# Side-chain swaps in a minibinder against the cell division protein ZapA

The surface of ZapA covered by this minibinder had two parts: an exposed β-strand edge, and a neighbouring, largely hydrophobic face formed by helices. The target came from an Oscillospiraceae bacterium, and the sequence used may represent one domain of the protein. All structures and binding changes described here are computational predictions, not experimental observations.

Target sequence: MEKNKVKVLINGAEYTLVSAEPAEYVQRVAIRVDRKLSEIKSENPQLTNVMAAMLTAINFSDEYIKLEDSSNNLRKQVAAYAKNESKLSAALDERTLRVKELESQVQELKIELARISGKNTGTGYRK

Starting binder, 63 residues: QFEFDFEIYRDSPDPDDDDGSPEDDAFFAQALYLAFAFARADGANLEAILEALRRLVDAFLSR

Modelled complex:
Amino acid sequence: MEKNKVKVLINGAEYTLVSAEPAEYVQRVAIRVDRKLSEIKSENPQLTNVMAAMLTAINFSDEYIKLEDSSNNLRKQVAAYAKNESKLSAALDERTLRVKELESQVQELKIELARISGKNTGTGYRK
Amino acid sequence: QFEFDFEIYRDSPDPDDDDGSPEDDAFFAQALYLAFAFARADGANLEAILEALRRLVDAFLSR
């Protein structure tokens, strides 16, 4: 698989990122990392560069863990809704079939009643 | 897996003698790599990335 080489600027130094991802995506990630690092350094000017970088990674890990938990909760909700929809669809089909069965029984009874009524009428009418 | 499809290299010949120690440069590069891994929001390999971060922090605090 071909890999792209993308030059980025992080903390004032140039780095080359080697990745199979598109260069535009890699630049976007690099900008996000550099921005977070700059924010942490601005808020905590006493930190060394190493400590700021470690806090940057920790902050992204926290955001990621929270996002993954939310995504897992959504996945569980979607699965539950799909299961409930399947159950409701099956119940609707069953009741629809039962209605058709009952309608058929009513129709058979109507025909039988008409046959009995016509039989009595025809039997009584001779000419 | 731990392989995130990213390799990162510092292109600047080092700093104009800004006194960064090689150990500190290595820790910085590793922390930066992990920050990229998390910032991708990829979803894959979370456990491996978290383990790598834990090992890096432990190593830094132990020196």

In the starting complex, binder residues E7 to D11 ran along target residues E14 to V18, paired through backbone hydrogen bonds. The binder's first helix lay across the hydrophobic face, from target V50 to F60, and also reached target I10, Y15 and V33. Its second helix met target residues including M51, M54, I58 and Y64. Each mutant carried swaps in the binder and was compared with the current lead, initially the starting design.

## 1. F27L

In silico, F27L lowered affinity for the target. Binder F27, in the first helix, had rested against target V50, and the mutant could not be placed reliably. Leucine is hydrophobic but offers less surface than a phenyl ring, so it may have covered the valine less well. The swap was dropped.

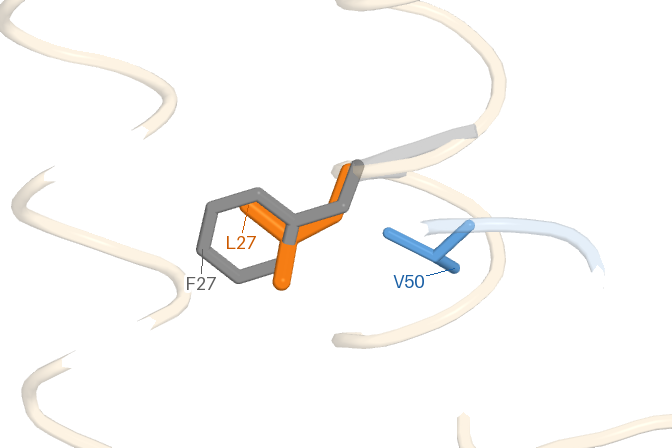
F27L near target V50, with the old side chain in gray, the new one in orange and target residues in blue. Dashes in these pictures mark polar contacts in a single prediction; the discussion ignores those that don't recur across predictions.

## 2. V57L

Swapping in V57L left the binder a roughly equal predicted binder of the target. V57, in the second helix, had made no consistent target contact, whereas the longer leucine reached target M54. Meanwhile, binder L53 lost its contact with target A57. The gain and loss may have cancelled, and the lead was unchanged.

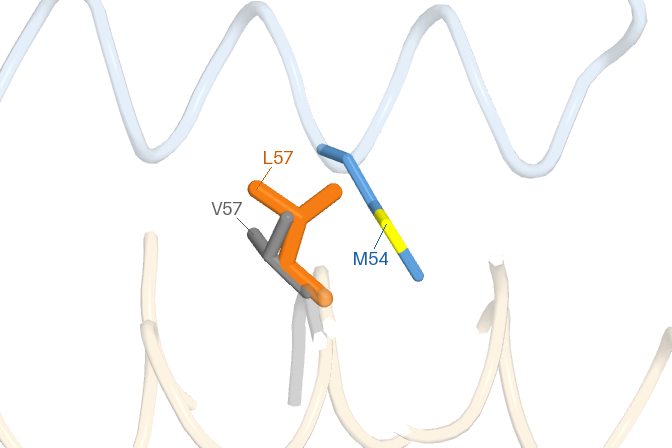
V57L beside target M54.

## 3. D11H+L50F

With D11H+L50F, the modelled binder held the target about as firmly as before. Binder D11, just past the strand, had formed a salt bridge with target K7 but also sat near the like charge of target E14. Histidine gave up the attraction and the repulsion, while retaining hydrogen bonds to the E14 backbone and to T16. In the second helix, F50 kept the leucine's contact with target I65 and added S61. The individual effects could not be separated, and neither swap was kept.

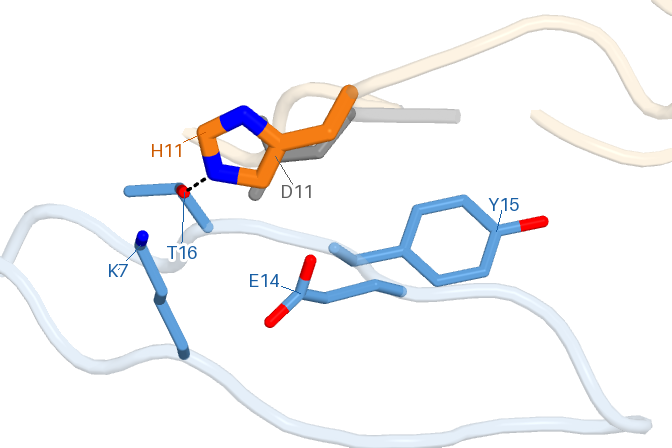
D11H with target K7, E14, Y15 and T16.

## 4. A35P

The A35P mutant showed much poorer predicted binding and was discarded. Binder A35 had sat against target T56 and A57, in the middle of the helical interface. No dependable complex emerged for the mutant. Proline lacks the amide hydrogen needed for helical hydrogen bonding, and probably distorted the helix that carried much of the binding surface.

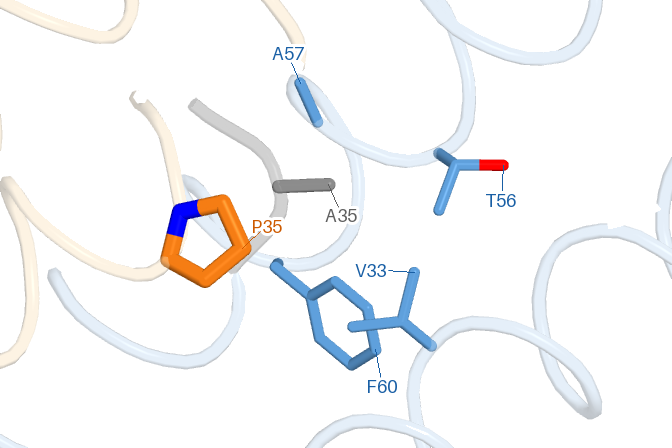
A35P, overlaid on the earlier design's pose, with target V33, T56, A57 and F60.

## 5. D5E

Predicted affinity after D5E stood below that of the current lead, which was retained. Binder D5, in the loop before the strand, had only grazed target V18, S19 and A20, and the mutant's placement was uncertain. Glutamate keeps the charge and adds a methylene group. These marginal contacts did not explain the loss.

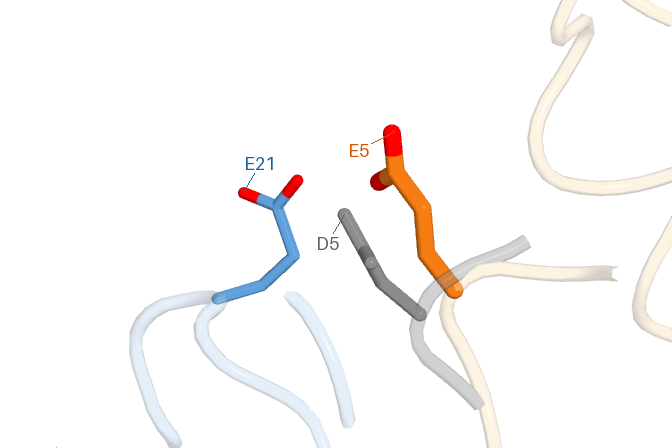
D5E near target E21.

## 6. L34V+F60W

In silico, L34V+F60W reduced affinity, and the pair was set aside. Binder L34 had made only glancing contact with target A57, while binder F60, late in the second helix, had lain against target V50, M51 and M54. The mutant had no well-defined binding mode. Tryptophan may have fitted that patch poorly, or β-branched valine may have weakened the first helix; either swap could have been responsible.

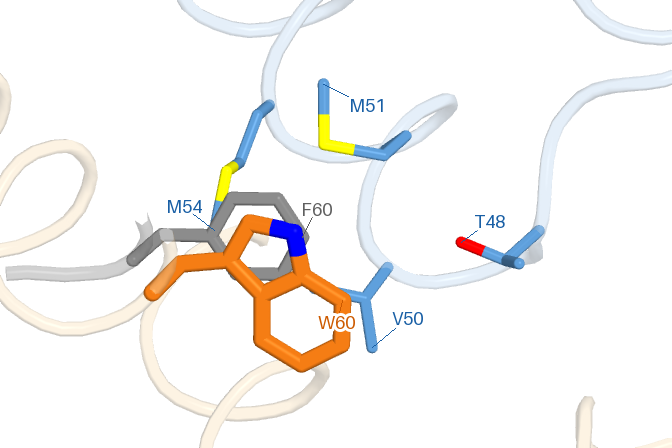
F60W with target T48, V50, M51 and M54.

## 7. F6R+A39M

Swapping in F6R+A39M made for a weaker predicted binder. Binder F6 had contacted target S19 near the end of the paired strands. Binder A39 had nestled against target F60, with a backbone hydrogen bond to target R32. The mutant's position was unresolved. Losing the aromatic ring or crowding the alanine site could each account for the result, and neither swap was carried forward.

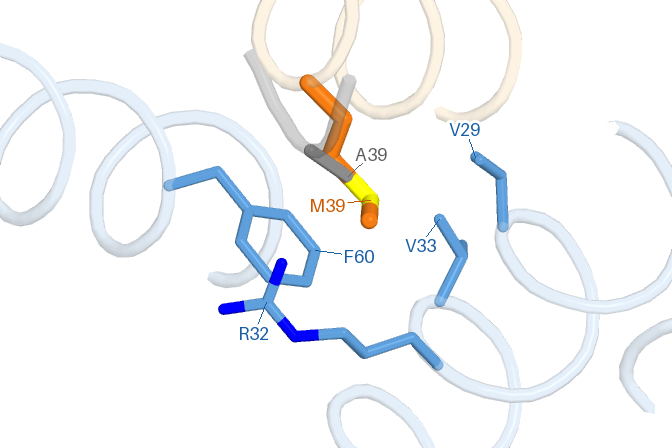
A39M with target V29, R32, V33 and F60.

## 8. L32A

With L32A, the binder was predicted to hold the target far less firmly. Binder L32 had extended from the first helix to target I10 and Y15, linking the helical interface to the target's strands. The mutant could not be positioned with confidence. Alanine suits helices well, so the likelier cause was a hydrophobic gap left by the shorter side chain. Leucine was retained.

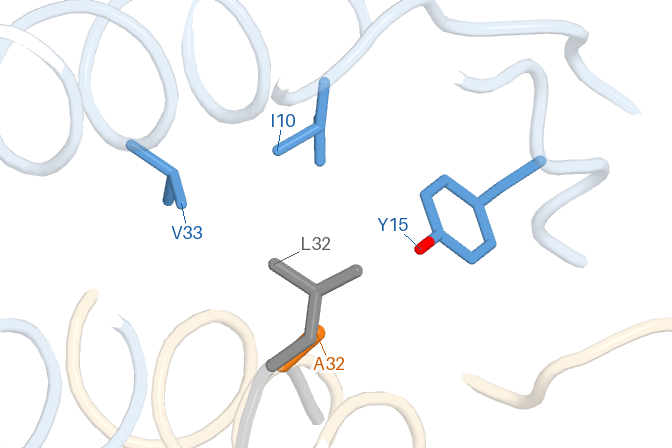
L32A with target I10, Y15 and V33.

## 9. F38Y

The F38Y mutant showed sharply poorer computed binding and was not kept. Binder F38, toward the end of the first helix, had leaned on target F60 and S61. No trustworthy arrangement was obtained with tyrosine, which differs only by a hydroxyl group. That group may have lacked room, or been buried without a hydrogen-bonding partner.

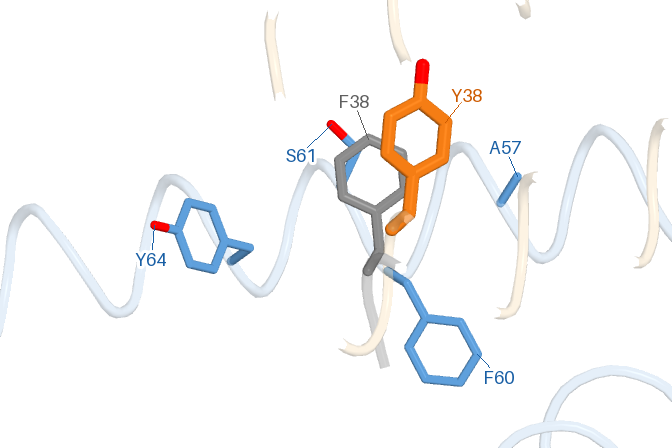
F38Y with target A57, F60, S61 and Y64.

## 10. F28M

Modelled affinity after F28M stood about level with that of the current lead. Binder F28, in the first helix, had touched target N11, N49, V50 and A53. Methionine preserved this packing except at N11. A flexible hydrophobic chain thus seemed an adequate substitute for the phenyl ring, but offered no advantage, and the lead stayed the same.

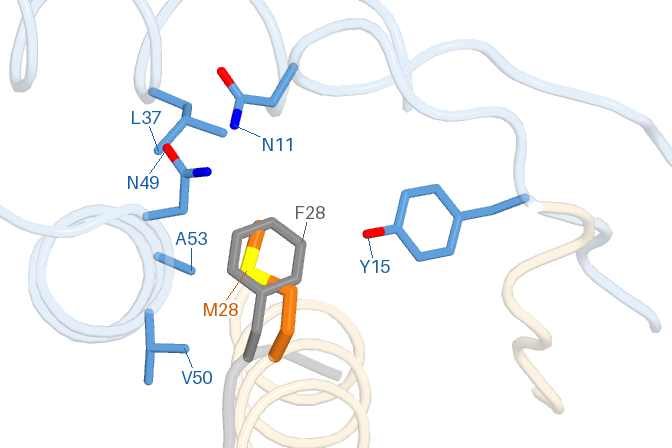
F28M with target N11, N49, V50 and A53 among the surrounding residues.

## 11. F38V

In silico, F38V left affinity essentially unaltered and was not adopted. Valine still touched target F60 but no longer reached S61, and binder D24 lost its contact with target V50. Set beside F38Y, this suggested that the site did not need an aromatic ring and tolerated a smaller nonpolar group more readily than a larger, more polar one.

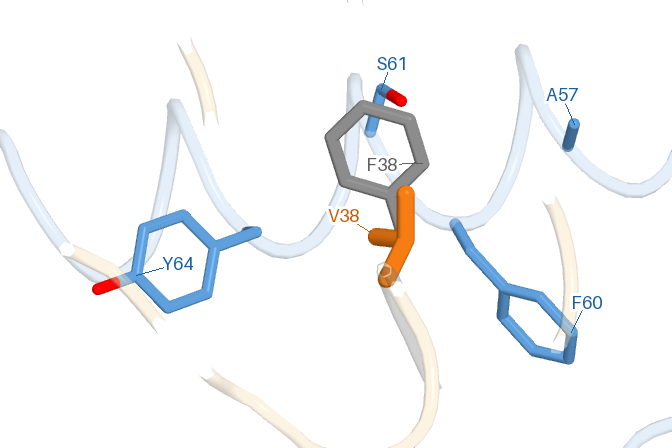
F38V with target A57, F60, S61 and Y64.

## 12. A41L+L56A

Swapping in A41L+L56A produced a much weaker predicted binder, with no reliable bound structure. Binder A41, in the loop between the helices, had just brushed target Y64, and binder L56 had packed against target M54. Added bulk in the loop, lost cover over the methionine, or both may have been responsible. The pair was dropped.

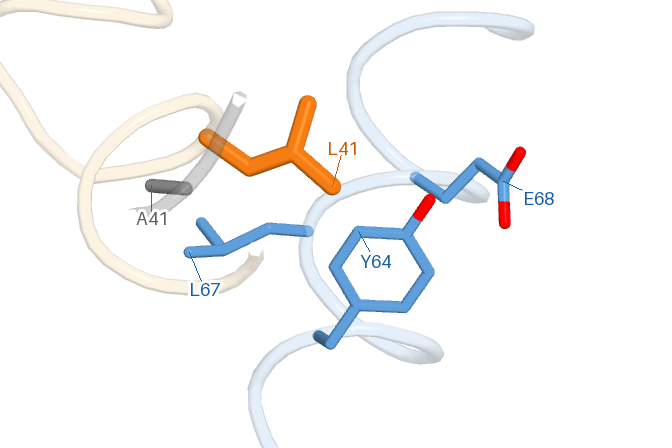
A41L with target Y64, L67 and E68.

## 13. F60L

With F60L, the modelled binder held the target much less firmly, and the swap was rejected. The binder's phenyl ring had spanned target V50, M51 and M54, whereas the leucine mutant could not be placed securely. Aromatic faces pack well against methionine side chains, and a smaller branched group probably could not cover the same patch.

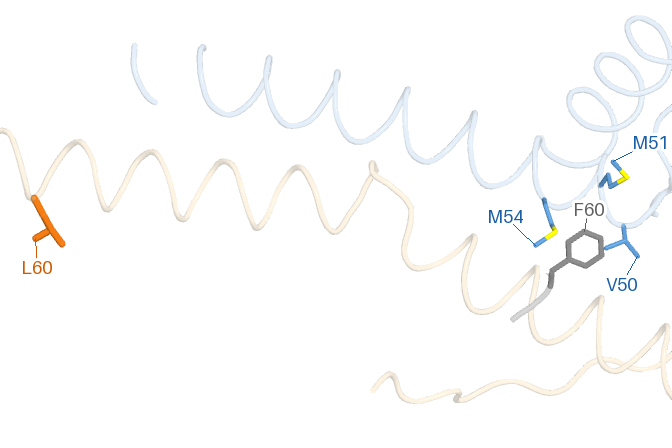
F60L, overlaid on the earlier design's pose, with target V50, M51 and M54.

## 14. D11P+A39G

The D11P+A39G mutant showed far poorer predicted binding, and its placement was indeterminate. Binder D11 had hydrogen-bonded to target E14 and T16, as histidine also had. Proline, with its constrained backbone and missing amide hydrogen, may have disrupted that pairing. Glycine at binder position 39 removed the methyl group facing target F60 and may have loosened the helix. The loss could not be assigned to one swap, and neither was kept.

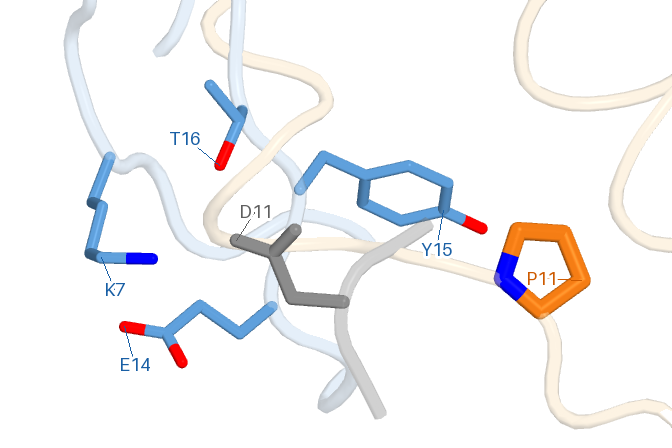
D11P, overlaid on the earlier design's pose, with target K7, E14, Y15 and T16.

## 15. F60M

Computed affinity after F60M stood far below that of the current lead, which remained the starting design. As with leucine, no convincing complex replaced the one in which binder F60 covered target V50, M51 and M54. Hydrophobicity alone appeared insufficient here. The size and flat shape of phenylalanine probably mattered, a reading also compatible with the tryptophan-containing mutant.

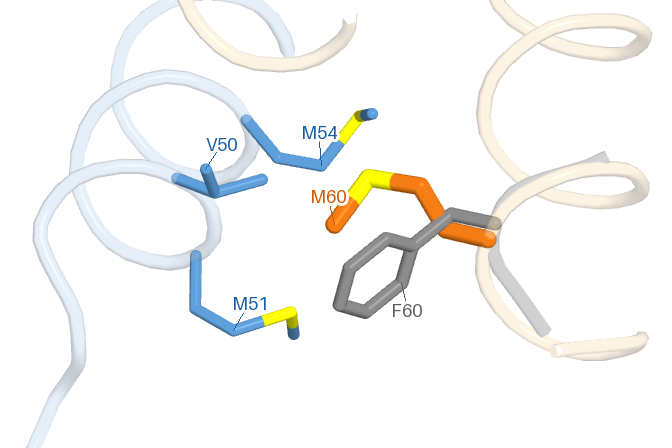
F60M with target V50, M51 and M54.

## 16. F38L

In silico, F38L raised affinity for the target, and this mutant became the current lead. Leucine kept the phenylalanine's contacts with target F60 and S61 and added A57, although binder D24 lost touch with target V50. Across the series, a medium-sized aliphatic chain seemed to fit best: valine had less reach, and tyrosine was bulkier and more polar.

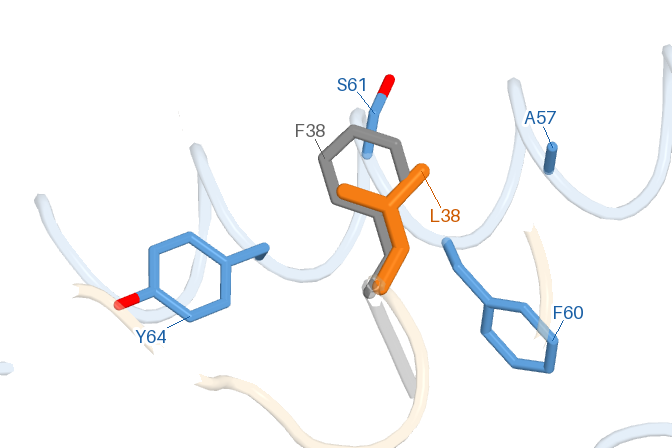
F38L with target A57, F60, S61 and Y64.

## 17. F28Y

Swapping F28Y into the F38L lead gave a stronger predicted binder, and the swap was carried forward. Tyrosine retained the packing on target N49, V50 and A53 and formed a hydrogen bond with N11, which phenylalanine had merely touched. Binder D24 regained target V50, and binder F27 reached target M54. The new polar bond plausibly contributed, since methionine had supplied packing alone without a predicted gain. Unlike the presumed situation at binder position 38, the added hydroxyl had a partner.

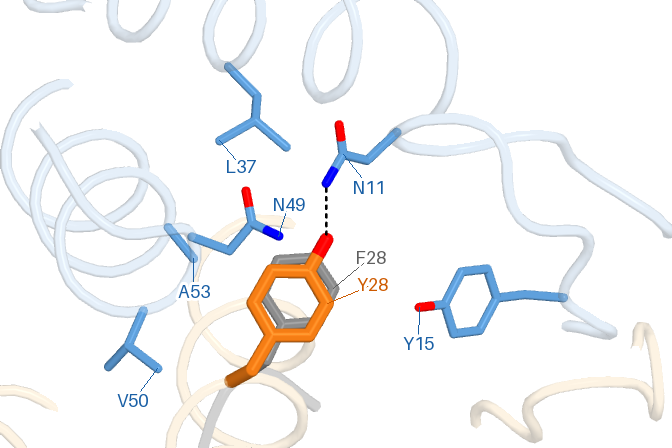
F28Y with target N11, N49, V50 and A53 among the surrounding residues.

## 18. F36I+A41G

With F36I+A41G, the binder was predicted to hold the target more firmly than the F28Y+F38L lead, and both swaps were kept. In that lead, binder F36 had contacted target L17, V29, A30 and V33, of which isoleucine retained L17 and V33. Binder A41 had by then settled against target Y64, which glycine only skimmed. Binder D24 again lost target V50.

These reduced contacts did not explain the improvement. Isoleucine may have relieved crowding, or glycine may have eased the turn between the helices, but neither swap was tested alone.

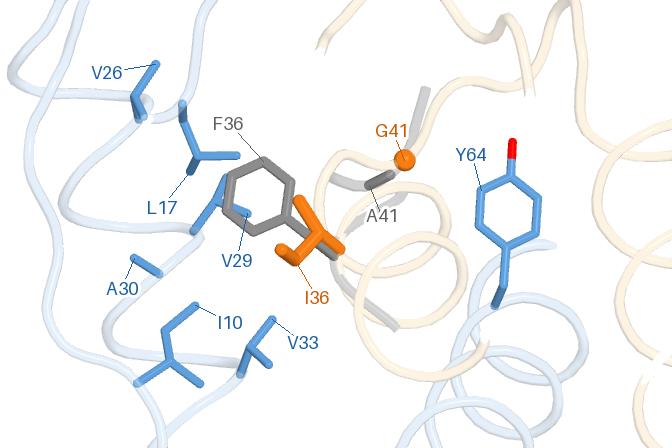
F36I+A41G with target residues including L17, V29, A30, V33 and Y64.

## The final design and what the target favored

The best design overall carried F28Y+F36I+F38L+A41G. Its predicted binding was far better than that of the starting design, and its interface was modelled with confidence.

Final binder: QFEFDFEIYRDSPDPDDDDGSPEDDAFYAQALYLAIALARGDGANLEAILEALRRLVDAFLSR

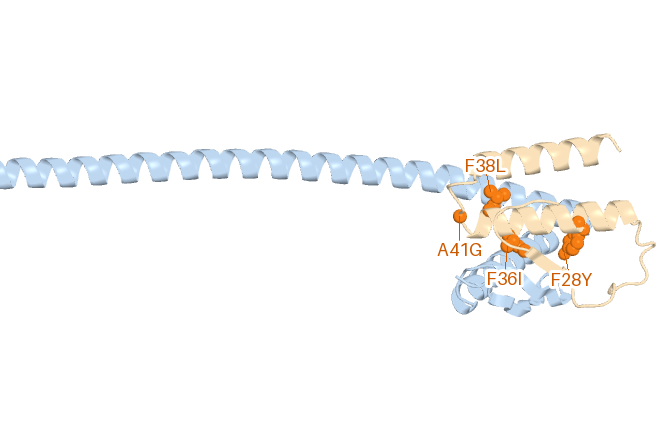
The whole final complex, with the target in pale blue, the binder in pale orange and side chains that differ from the start as orange spheres.

The predictions favored a binder that paired with the target's strand edge while laying closely fitted hydrophobic side chains on its helices. Binder E7, Y9 and D11 supplied the backbone pairing to target V18, T16 and E14. Salt bridges from binder D11 to target K7 and from binder R40 to target E21 persisted in the final model, although neither was tested in isolation.

Among binder side chains, the predictions favored phenylalanine at 27 and especially at 60, over the patch formed by target V50, M51 and M54. They favored leucine at 32, against target I10 and Y15, and at 38, beside target A57 and S61. Position 28 did best with tyrosine, which combined packing with a hydrogen bond to target N11. Alanine suited the close approaches at 35 and 39, though few alternatives were tried, and isoleucine at 36 and glycine at 41 were supported only as a pair.

The predictions argued against proline within the first helix, tyrosine at binder position 38, glutamate at 5, and smaller or non-aromatic replacements at the anchors 27, 32 and 60. Extra contacts alone did not ensure better predicted binding; side-chain shape, and a partner for any added polar group, appeared to matter more.